# A minibinder against a bacterial anti-sigma factor antagonist, edit by edit

The target was a bacterial anti-sigma factor antagonist, or possibly one domain of it: MEIKSNLENGVLHVSIIGAVDNEKAEELKALFQELLQKDFTEAVFDLTYVPFITSSGIGKFLIFYKNVMSKGKKMRVQGINSNLLELFKSIKLDQLFPIEP

The starting design was an 82-residue minibinder: NNFSSEQKLLLAPMKLIVDKLLFPELKSIVKKFKNLKDKKERKKLKKEMKSILKSAKELIANFGASERLQEVVDDMEELVAN

Computed backbone of the complex, before any changes:
């Protein structure tokens, strides 16, 4: 798993490359803690190259959203495959933040 | 108040992650672990079980625990210790 981020004009762009299994979820946690310290108004996650995410990885996204919302910031997801989109909808993440294929 | 509203918005996704993803994943791994004799594979599965358990504890810390979730965590800690 590789993660690339870029902050421009208040928008934090985050690209995740590879599967987010249970062990990789801890790497995601450390990154999310670092990203929360940056001066952004919106975080945009690009999941184009993410084939699947386990429960631990999705849990990290929910925790990240909680922290983003508590700071008055926005979050959205793009580039998600159809299987992951159905998964995110089934657990109502689409009710919290925009999710686009 | 805003605090109560924010909790309600996050509780349903958290419960669904636990019930639809985390618990089924744990059950599958525990069943495989109990039947596995290869020491290398058992060590690999035990490490994965510990990772899932750590994630469950984090969810409890961030969103609060039901008695059910805490019992499952306690049972899994005992299994991983053996």

Two binder helices covered the site. Helix 1 lay along a largely hydrophobic surface that included target Leu62, Tyr65, Met69, Ile91 and Leu96. Helix 2 ran from a polar patch around target Asn22, Glu26, Lys29 and Lys60 to target Ile63 and Lys66.

All structures were computed, and the effects on binding are estimates that no experiment has tested. Each mutant was made from, and compared with, the best design so far, called the reference.

## Contacts along both helices

The first mutant was Glu58→Tyr. The binder's glutamate formed salt bridges with target Lys29 and Lys60 and leaned on target Ile63, but sat near the like charge of target Glu26. Predicted affinity was about the same, and the reference stayed. In a shifted pose, tyrosine packed against both lysines and the isoleucine. Packing and relief from repulsion may have offset the lost salt bridges.

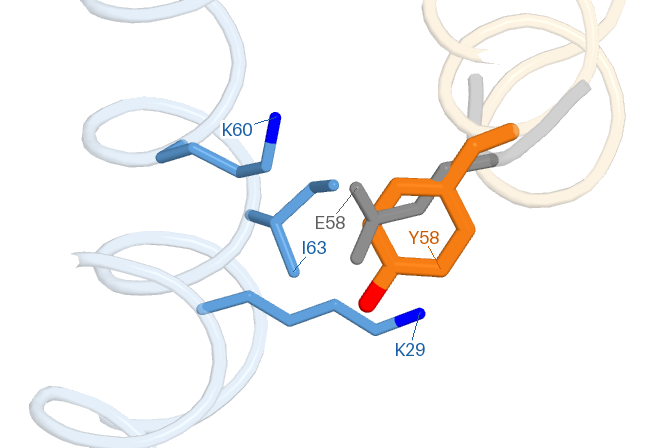
Glu58→Tyr, with the old side chain in gray, the new one in orange, and target Lys29, Lys60 and Ile63 in blue. Dashes in these pictures mark polar contacts in a single prediction; the discussion ignores those that don't recur across predictions.

Leu10→Glu/Leu16→Lys/Glu25→Phe altered helix 1. Binder Leu10 had touched target Tyr65, Lys66, Met69 and Leu96; binder Leu16 had met target Ile91 and Lys92; and binder Glu25 had hydrogen-bonded to target Asn22 and Ser55. The mutant scored below the reference. The pose moved, neither new charged residue held a contact, and phenylalanine merely rested on target Ser55. Lost packing or lost hydrogen bonds could have been responsible.

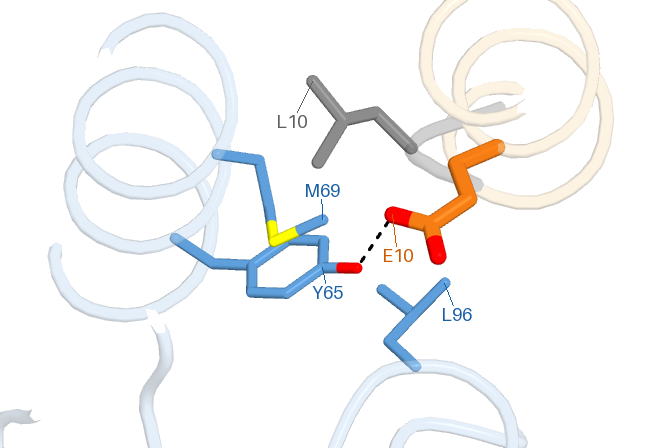
Leu10→Glu near target Tyr65, Met69 and Leu96, with the old binder laid onto the new pose.

Lys47→Leu/Glu58→Asp/Phe63→Leu altered helix 2, where binder Lys47 touched target Glu23, binder Glu58 bridged the two lysines, and binder Phe63 lay against target Leu62, Ile63 and Lys66. Predicted binding hardly changed, and the edits were not kept. Binder Leu47 made no lasting contact, aspartate bridged only to target Lys29, and binder Leu63 lost target Ile63. The thinner contacts did not explain the tie.

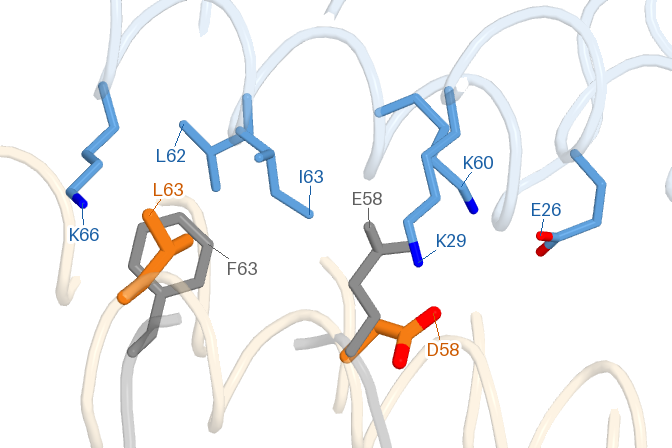
Glu58→Asp and Phe63→Leu among target Glu26, Lys29, Lys60, Leu62, Ile63 and Lys66.

Asn62→His replaced a binder residue that touched target Ile63 and hydrogen-bonded to target Lys66 through both side chain and backbone. It scored level with the reference, which stood. Histidine kept the packing and the backbone bond, suggesting that the side-chain bond was dispensable.

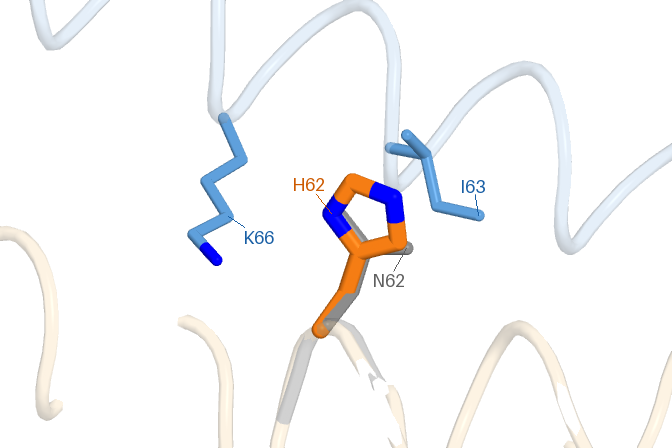
Asn62→His beside target Ile63 and Lys66.

Glu6→Val/Leu21→Thr/Glu58→Ile changed the salt-bridging glutamate along with binder Glu6, which touched target Met69, and binder Leu21, which met target Ser55, Leu87 and Ile91. Predicted affinity was far lower. The binder shifted: valine held no contact, threonine met target Ser55 and Ile58, and the new isoleucine only grazed target Ile63. Losing hydrophobic packing and salt bridges together probably hurt, though no single edit could be blamed.

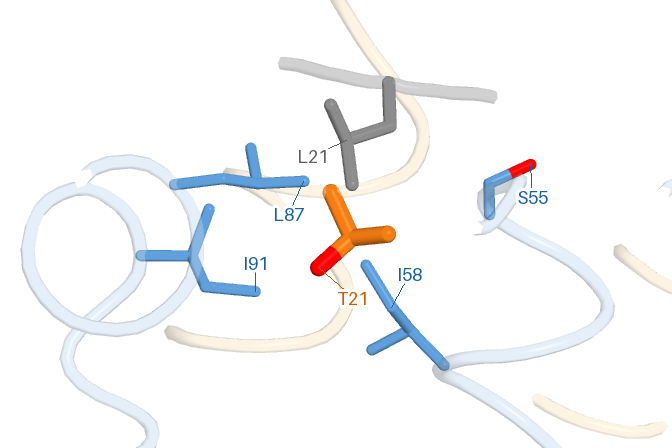
Leu21→Thr with target Ser55, Ile58, Leu87 and Ile91.

## The end of the site near target Lys66 and Met69

Glu6→Trp changed only the binder glutamate that rested on target Met69. It was predicted to strengthen binding, and this mutant became the reference. Tryptophan itself found no stable partner. Instead the pose shifted, bringing binder Met14 onto target Tyr65 and Leu96 and binder Ile17 onto target Lys92, while binder Leu10 and Pro13 lost contacts. The benefit may have come indirectly, from reseating helix 1.

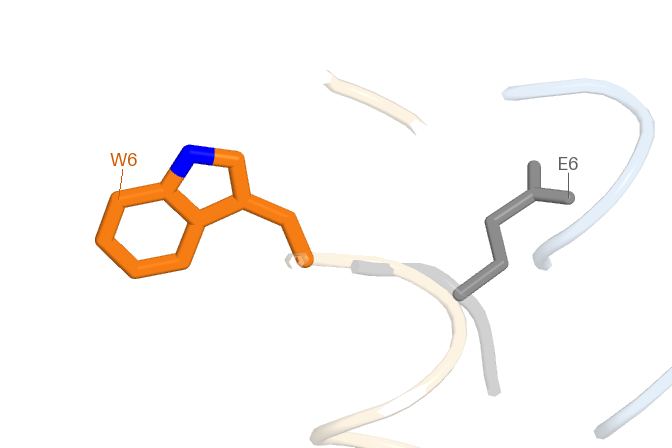
Glu6→Trp, with the old binder laid onto the new pose and no target residue near enough to draw.

Asn62→Trp put a large ring in place of the binder asparagine that bonded to target Lys66. The mutant scored below the new reference. Tryptophan touched target Ile63, Lys66 and Asn67, but both hydrogen bonds disappeared. Since histidine had preserved the backbone bond at no predicted cost, losing that bond was a plausible cause.

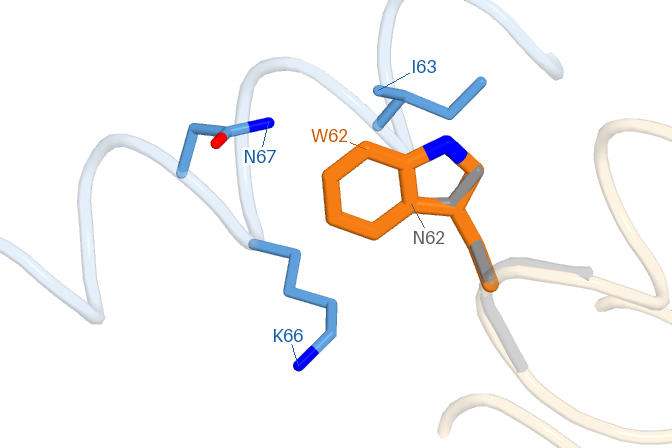
Asn62→Trp with target Ile63, Lys66 and Asn67.

## Helix 1, from target Leu96 to Ser55

Ile17→Glu placed a charge where the binder nestled among target Leu62, Ile91, Lys92, Leu93 and Leu96. It was predicted to weaken binding greatly. Glutamate retained target Ile91 and Lys92 but lost the leucines. A carboxylate is costly to strip of water, and this hydrophobic pocket probably offered little in return.

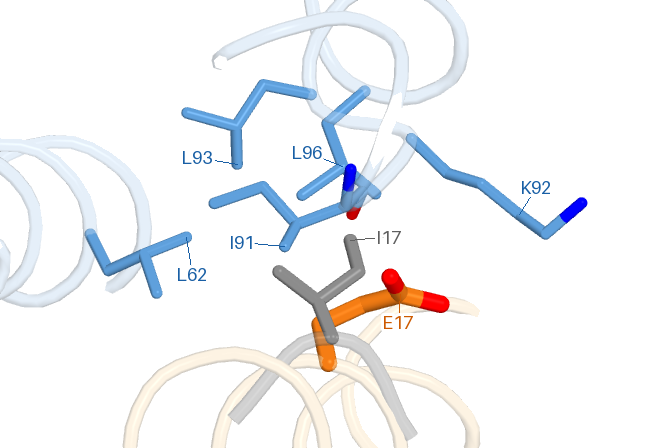
Ile17→Glu among target Leu62, Ile91, Lys92, Leu93 and Leu96.

Phe23→Tyr added a hydroxyl to a binder residue with no persistent target contact. Predicted affinity stayed about level, and the edit was dropped. Tyrosine made no lasting contact either, which likely explained the indifference.

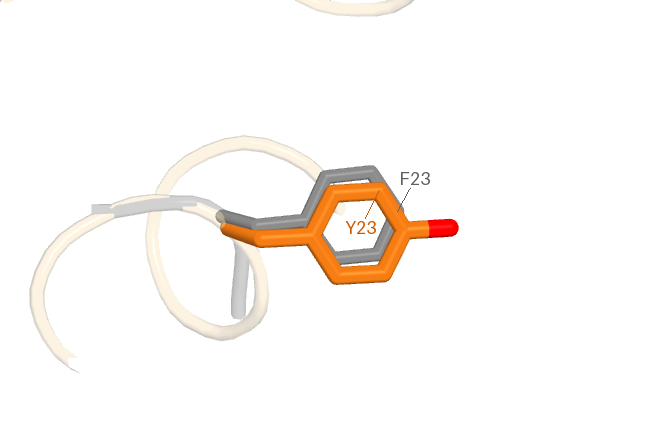
Phe23→Tyr, with no target residue near enough to draw.

Glu25→Lys reversed the charge of the binder residue hydrogen-bonded to target Ser55. Predicted affinity was lower. Lysine had no regular partner, presumably because its ammonium group could not accept a hydrogen bond as glutamate could.

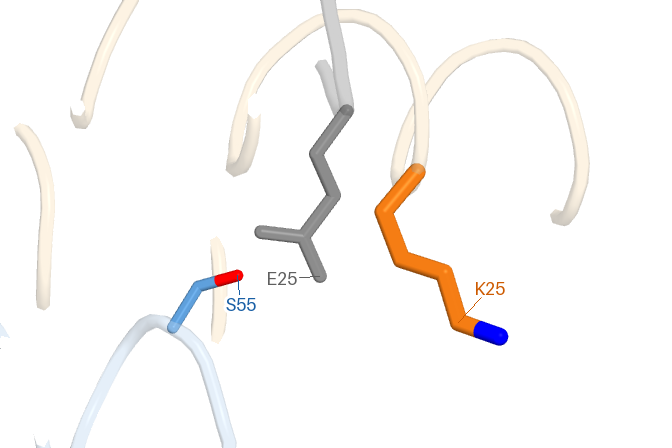
Glu25→Lys beside target Ser55.

Leu10→Met/Glu25→Lys/Ser51→Gln combined that reversal with edits at binder Leu10, then touching target Met69, and binder Ser51, which brushed target Asn22. This mutant scored far below the reference. Methionine reached target Leu62, Tyr65, Lys66 and Leu96, glutamine still only brushed target Asn22, and the bond to target Ser55 was again missing. The contacts did not explain why the deficit exceeded that of Glu25→Lys alone.

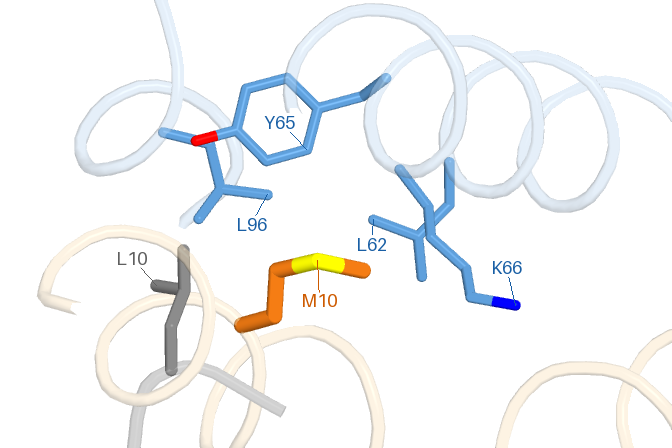
Leu10→Met near target Leu62, Tyr65, Lys66 and Leu96, with the old binder laid onto the new pose.

Leu10→Glu was next tried alone, replacing the binder leucine on target Met69. Predicted binding was essentially unchanged, so the reference remained. Glutamate just skimmed target Tyr65. Unlike binder position 17, this position seemed peripheral enough in this pose to tolerate a charge.

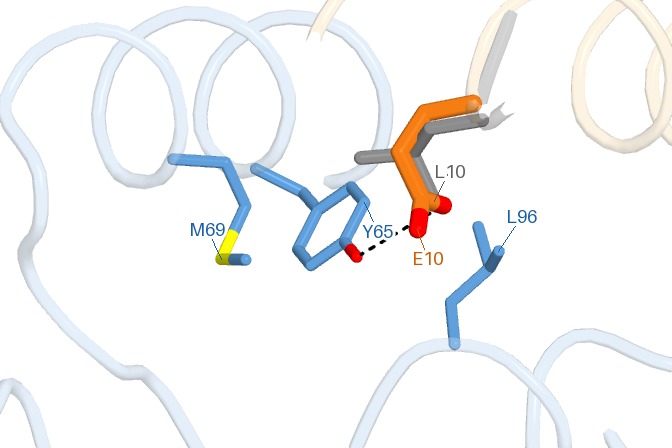
Leu10→Glu with target Tyr65, Met69 and Leu96.

## Around target Ile63

Met14→Ile/Glu58→Gly/Phe63→Leu involved both helices. Binder Met14 had lain on target Tyr65 and Leu96, binder Glu58 had paired with target Lys29 and Lys60, and binder Phe63 had covered target Leu62, Ile63 and Lys66. Predicted affinity was much lower. Isoleucine kept only target Tyr65, glycine held no contact, and leucine lost target Lys66, as did the side-chain bond from binder Asn62. Glycine, which also destabilizes helices, was a reasonable suspect, but its effect was not isolated.

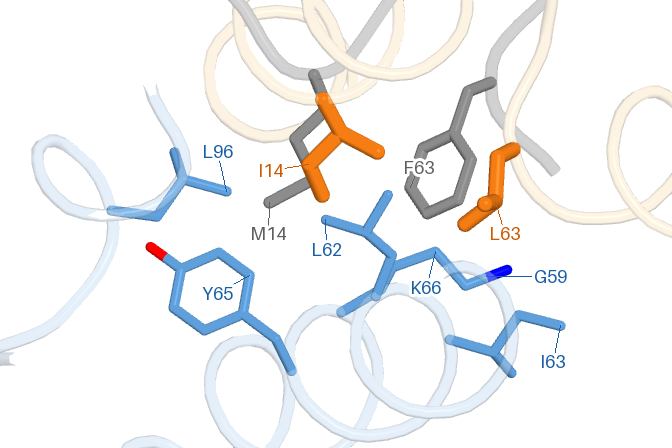
Phe63→Leu and Met14→Ile with target Gly59, Leu62, Ile63, Tyr65, Lys66 and Leu96.

Asn62→Leu swapped the binder asparagine bonded to target Lys66 for a nonpolar residue of similar size. The edit was predicted to weaken binding. Leucine still touched target Ile63 but, like tryptophan, lost both hydrogen bonds, and binder Leu21 left target Ile91. This supported the inference that some bond to target Lys66 mattered.

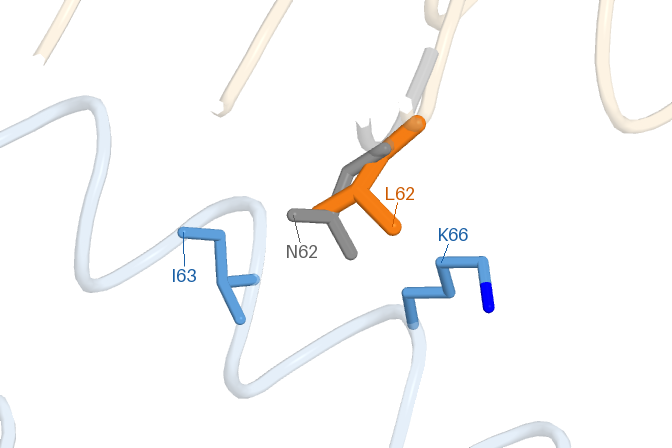
Asn62→Leu beside target Ile63 and Lys66.

## The hydrophobic pocket and its rim

Pro13→Lys replaced a helix 1 proline that no longer held a target contact. The mutant scored above the reference and took its place. Lysine lightly touched target Gln95 and Leu96, while binder Gln7 and Leu11 gained contact with target Met69. Proline lacks the backbone amide hydrogen that helices use, so removing it may have let helix 1 settle better.

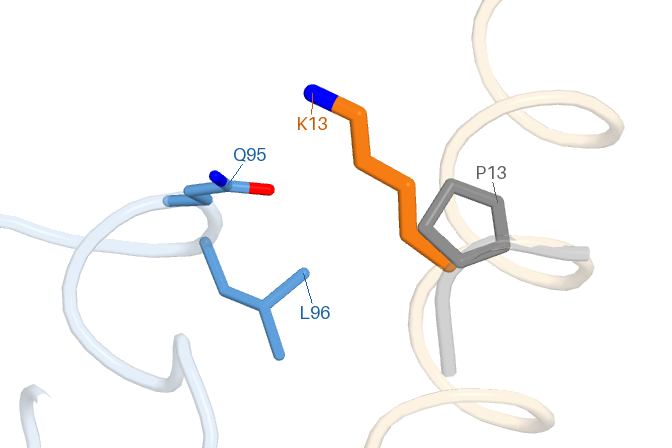
Pro13→Lys near target Gln95 and Leu96.

Lys20→Leu removed a binder charge lying against target Ile91 and Lys92. Predicted affinity barely moved, and lysine was retained. Leucine touched the same residues, suggesting that lysine's hydrocarbon stem already supplied the useful packing.

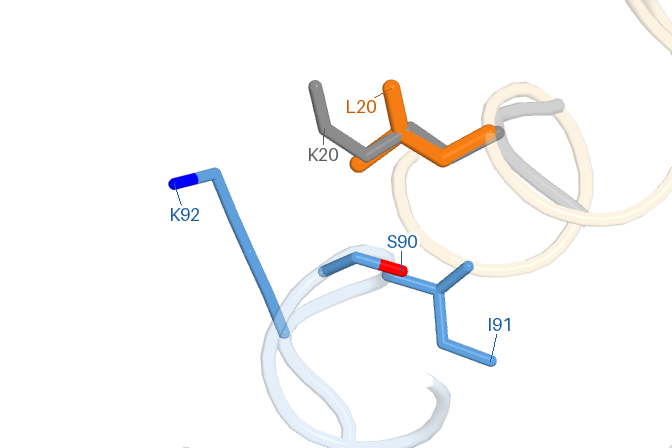
Lys20→Leu with target Ser90, Ile91 and Lys92.

Phe3→Tyr/Leu10→Glu/Leu26→Ile came next. Binder Phe3, in a loop, had touched target Ser70; binder Leu10 had grazed target Tyr65 and Leu96; and binder Leu26 had no regular target partner. Predicted affinity was higher, and all three edits entered the reference. Glutamate hydrogen-bonded to target Tyr65 and packed against it and target Leu96, the new tyrosine brushed target Lys66 and Ser70, and isoleucine stayed out of contact. Binder Trp6 also reached target Met69, and binder Ser51 bonded to target Asn22. The new bonds may have helped, but Leu10→Glu alone had been neutral in an earlier reference, so the credit belonged to the combination.

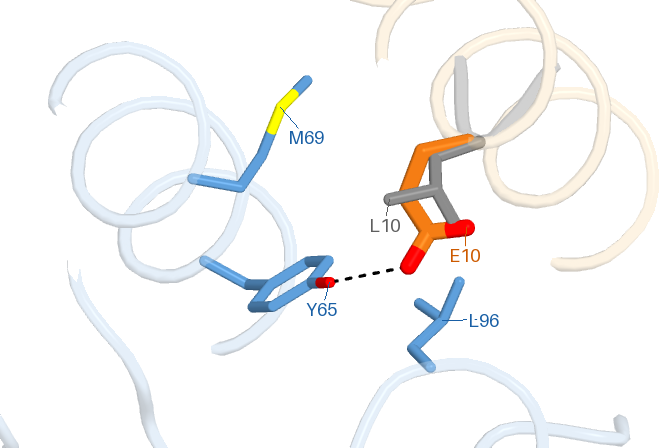
Leu10→Glu beside target Tyr65, Met69 and Leu96.

Ile17→Val trimmed the binder side chain in the pocket of target Leu62, Ile91, Lys92, Leu93 and Leu96. It scored about even with the reference and was not adopted. Valine preserved all those contacts. Set beside the glutamate mutant, this suggested that nonpolar character mattered more than exact size.

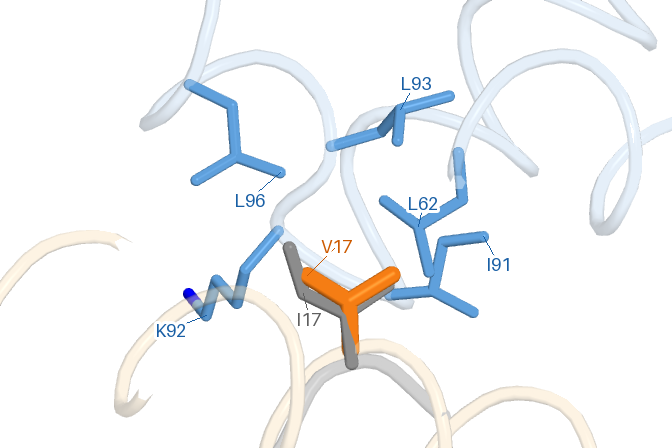
Ile17→Val among target Leu62, Ile91, Lys92, Leu93 and Leu96.

## The whole interface

The best design carried Phe3→Tyr/Glu6→Trp/Leu10→Glu/Pro13→Lys/Leu26→Ile, had a confidently modeled interface, and scored far above the start: NNYSSWQKLELAKMKLIVDKLLFPEIKSIVKKFKNLKDKKERKKLKKEMKSILKSAKELIANFGASERLQEVVDDMEELVAN

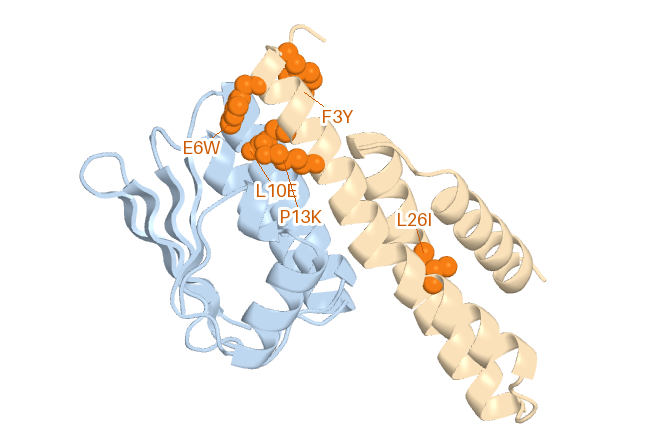
The final complex, with the target in pale blue, the binder in pale orange, and side chains that differ from the start as orange spheres.

On binder helix 1, the predictions favored a branched hydrophobic residue at position 17, either isoleucine or valine, in the pocket between target Leu62 and Leu96. Binder Met14 and Leu21 supplied nonpolar packing on either side, though neither was edited alone. The predictions also favored tryptophan at binder position 6, lysine over proline at 13, and a hydrogen-bond acceptor such as glutamate at 25, facing target Ser55. Binder position 10 accepted glutamate beside target Tyr65, and position 20 took lysine or leucine.

On helix 2, they favored asparagine or histidine at binder position 62, keeping a hydrogen bond to target Lys66, next to a hydrophobic residue at 63. Binder position 58 tolerated glutamate, aspartate or tyrosine, each of which reached target Lys29. The changes to avoid, by these predictions, were a carboxylate at binder position 17, lysine at 25, leucine or tryptophan at 62, and combinations that cut position 58 off from the target's lysines while thinning hydrophobic packing elsewhere.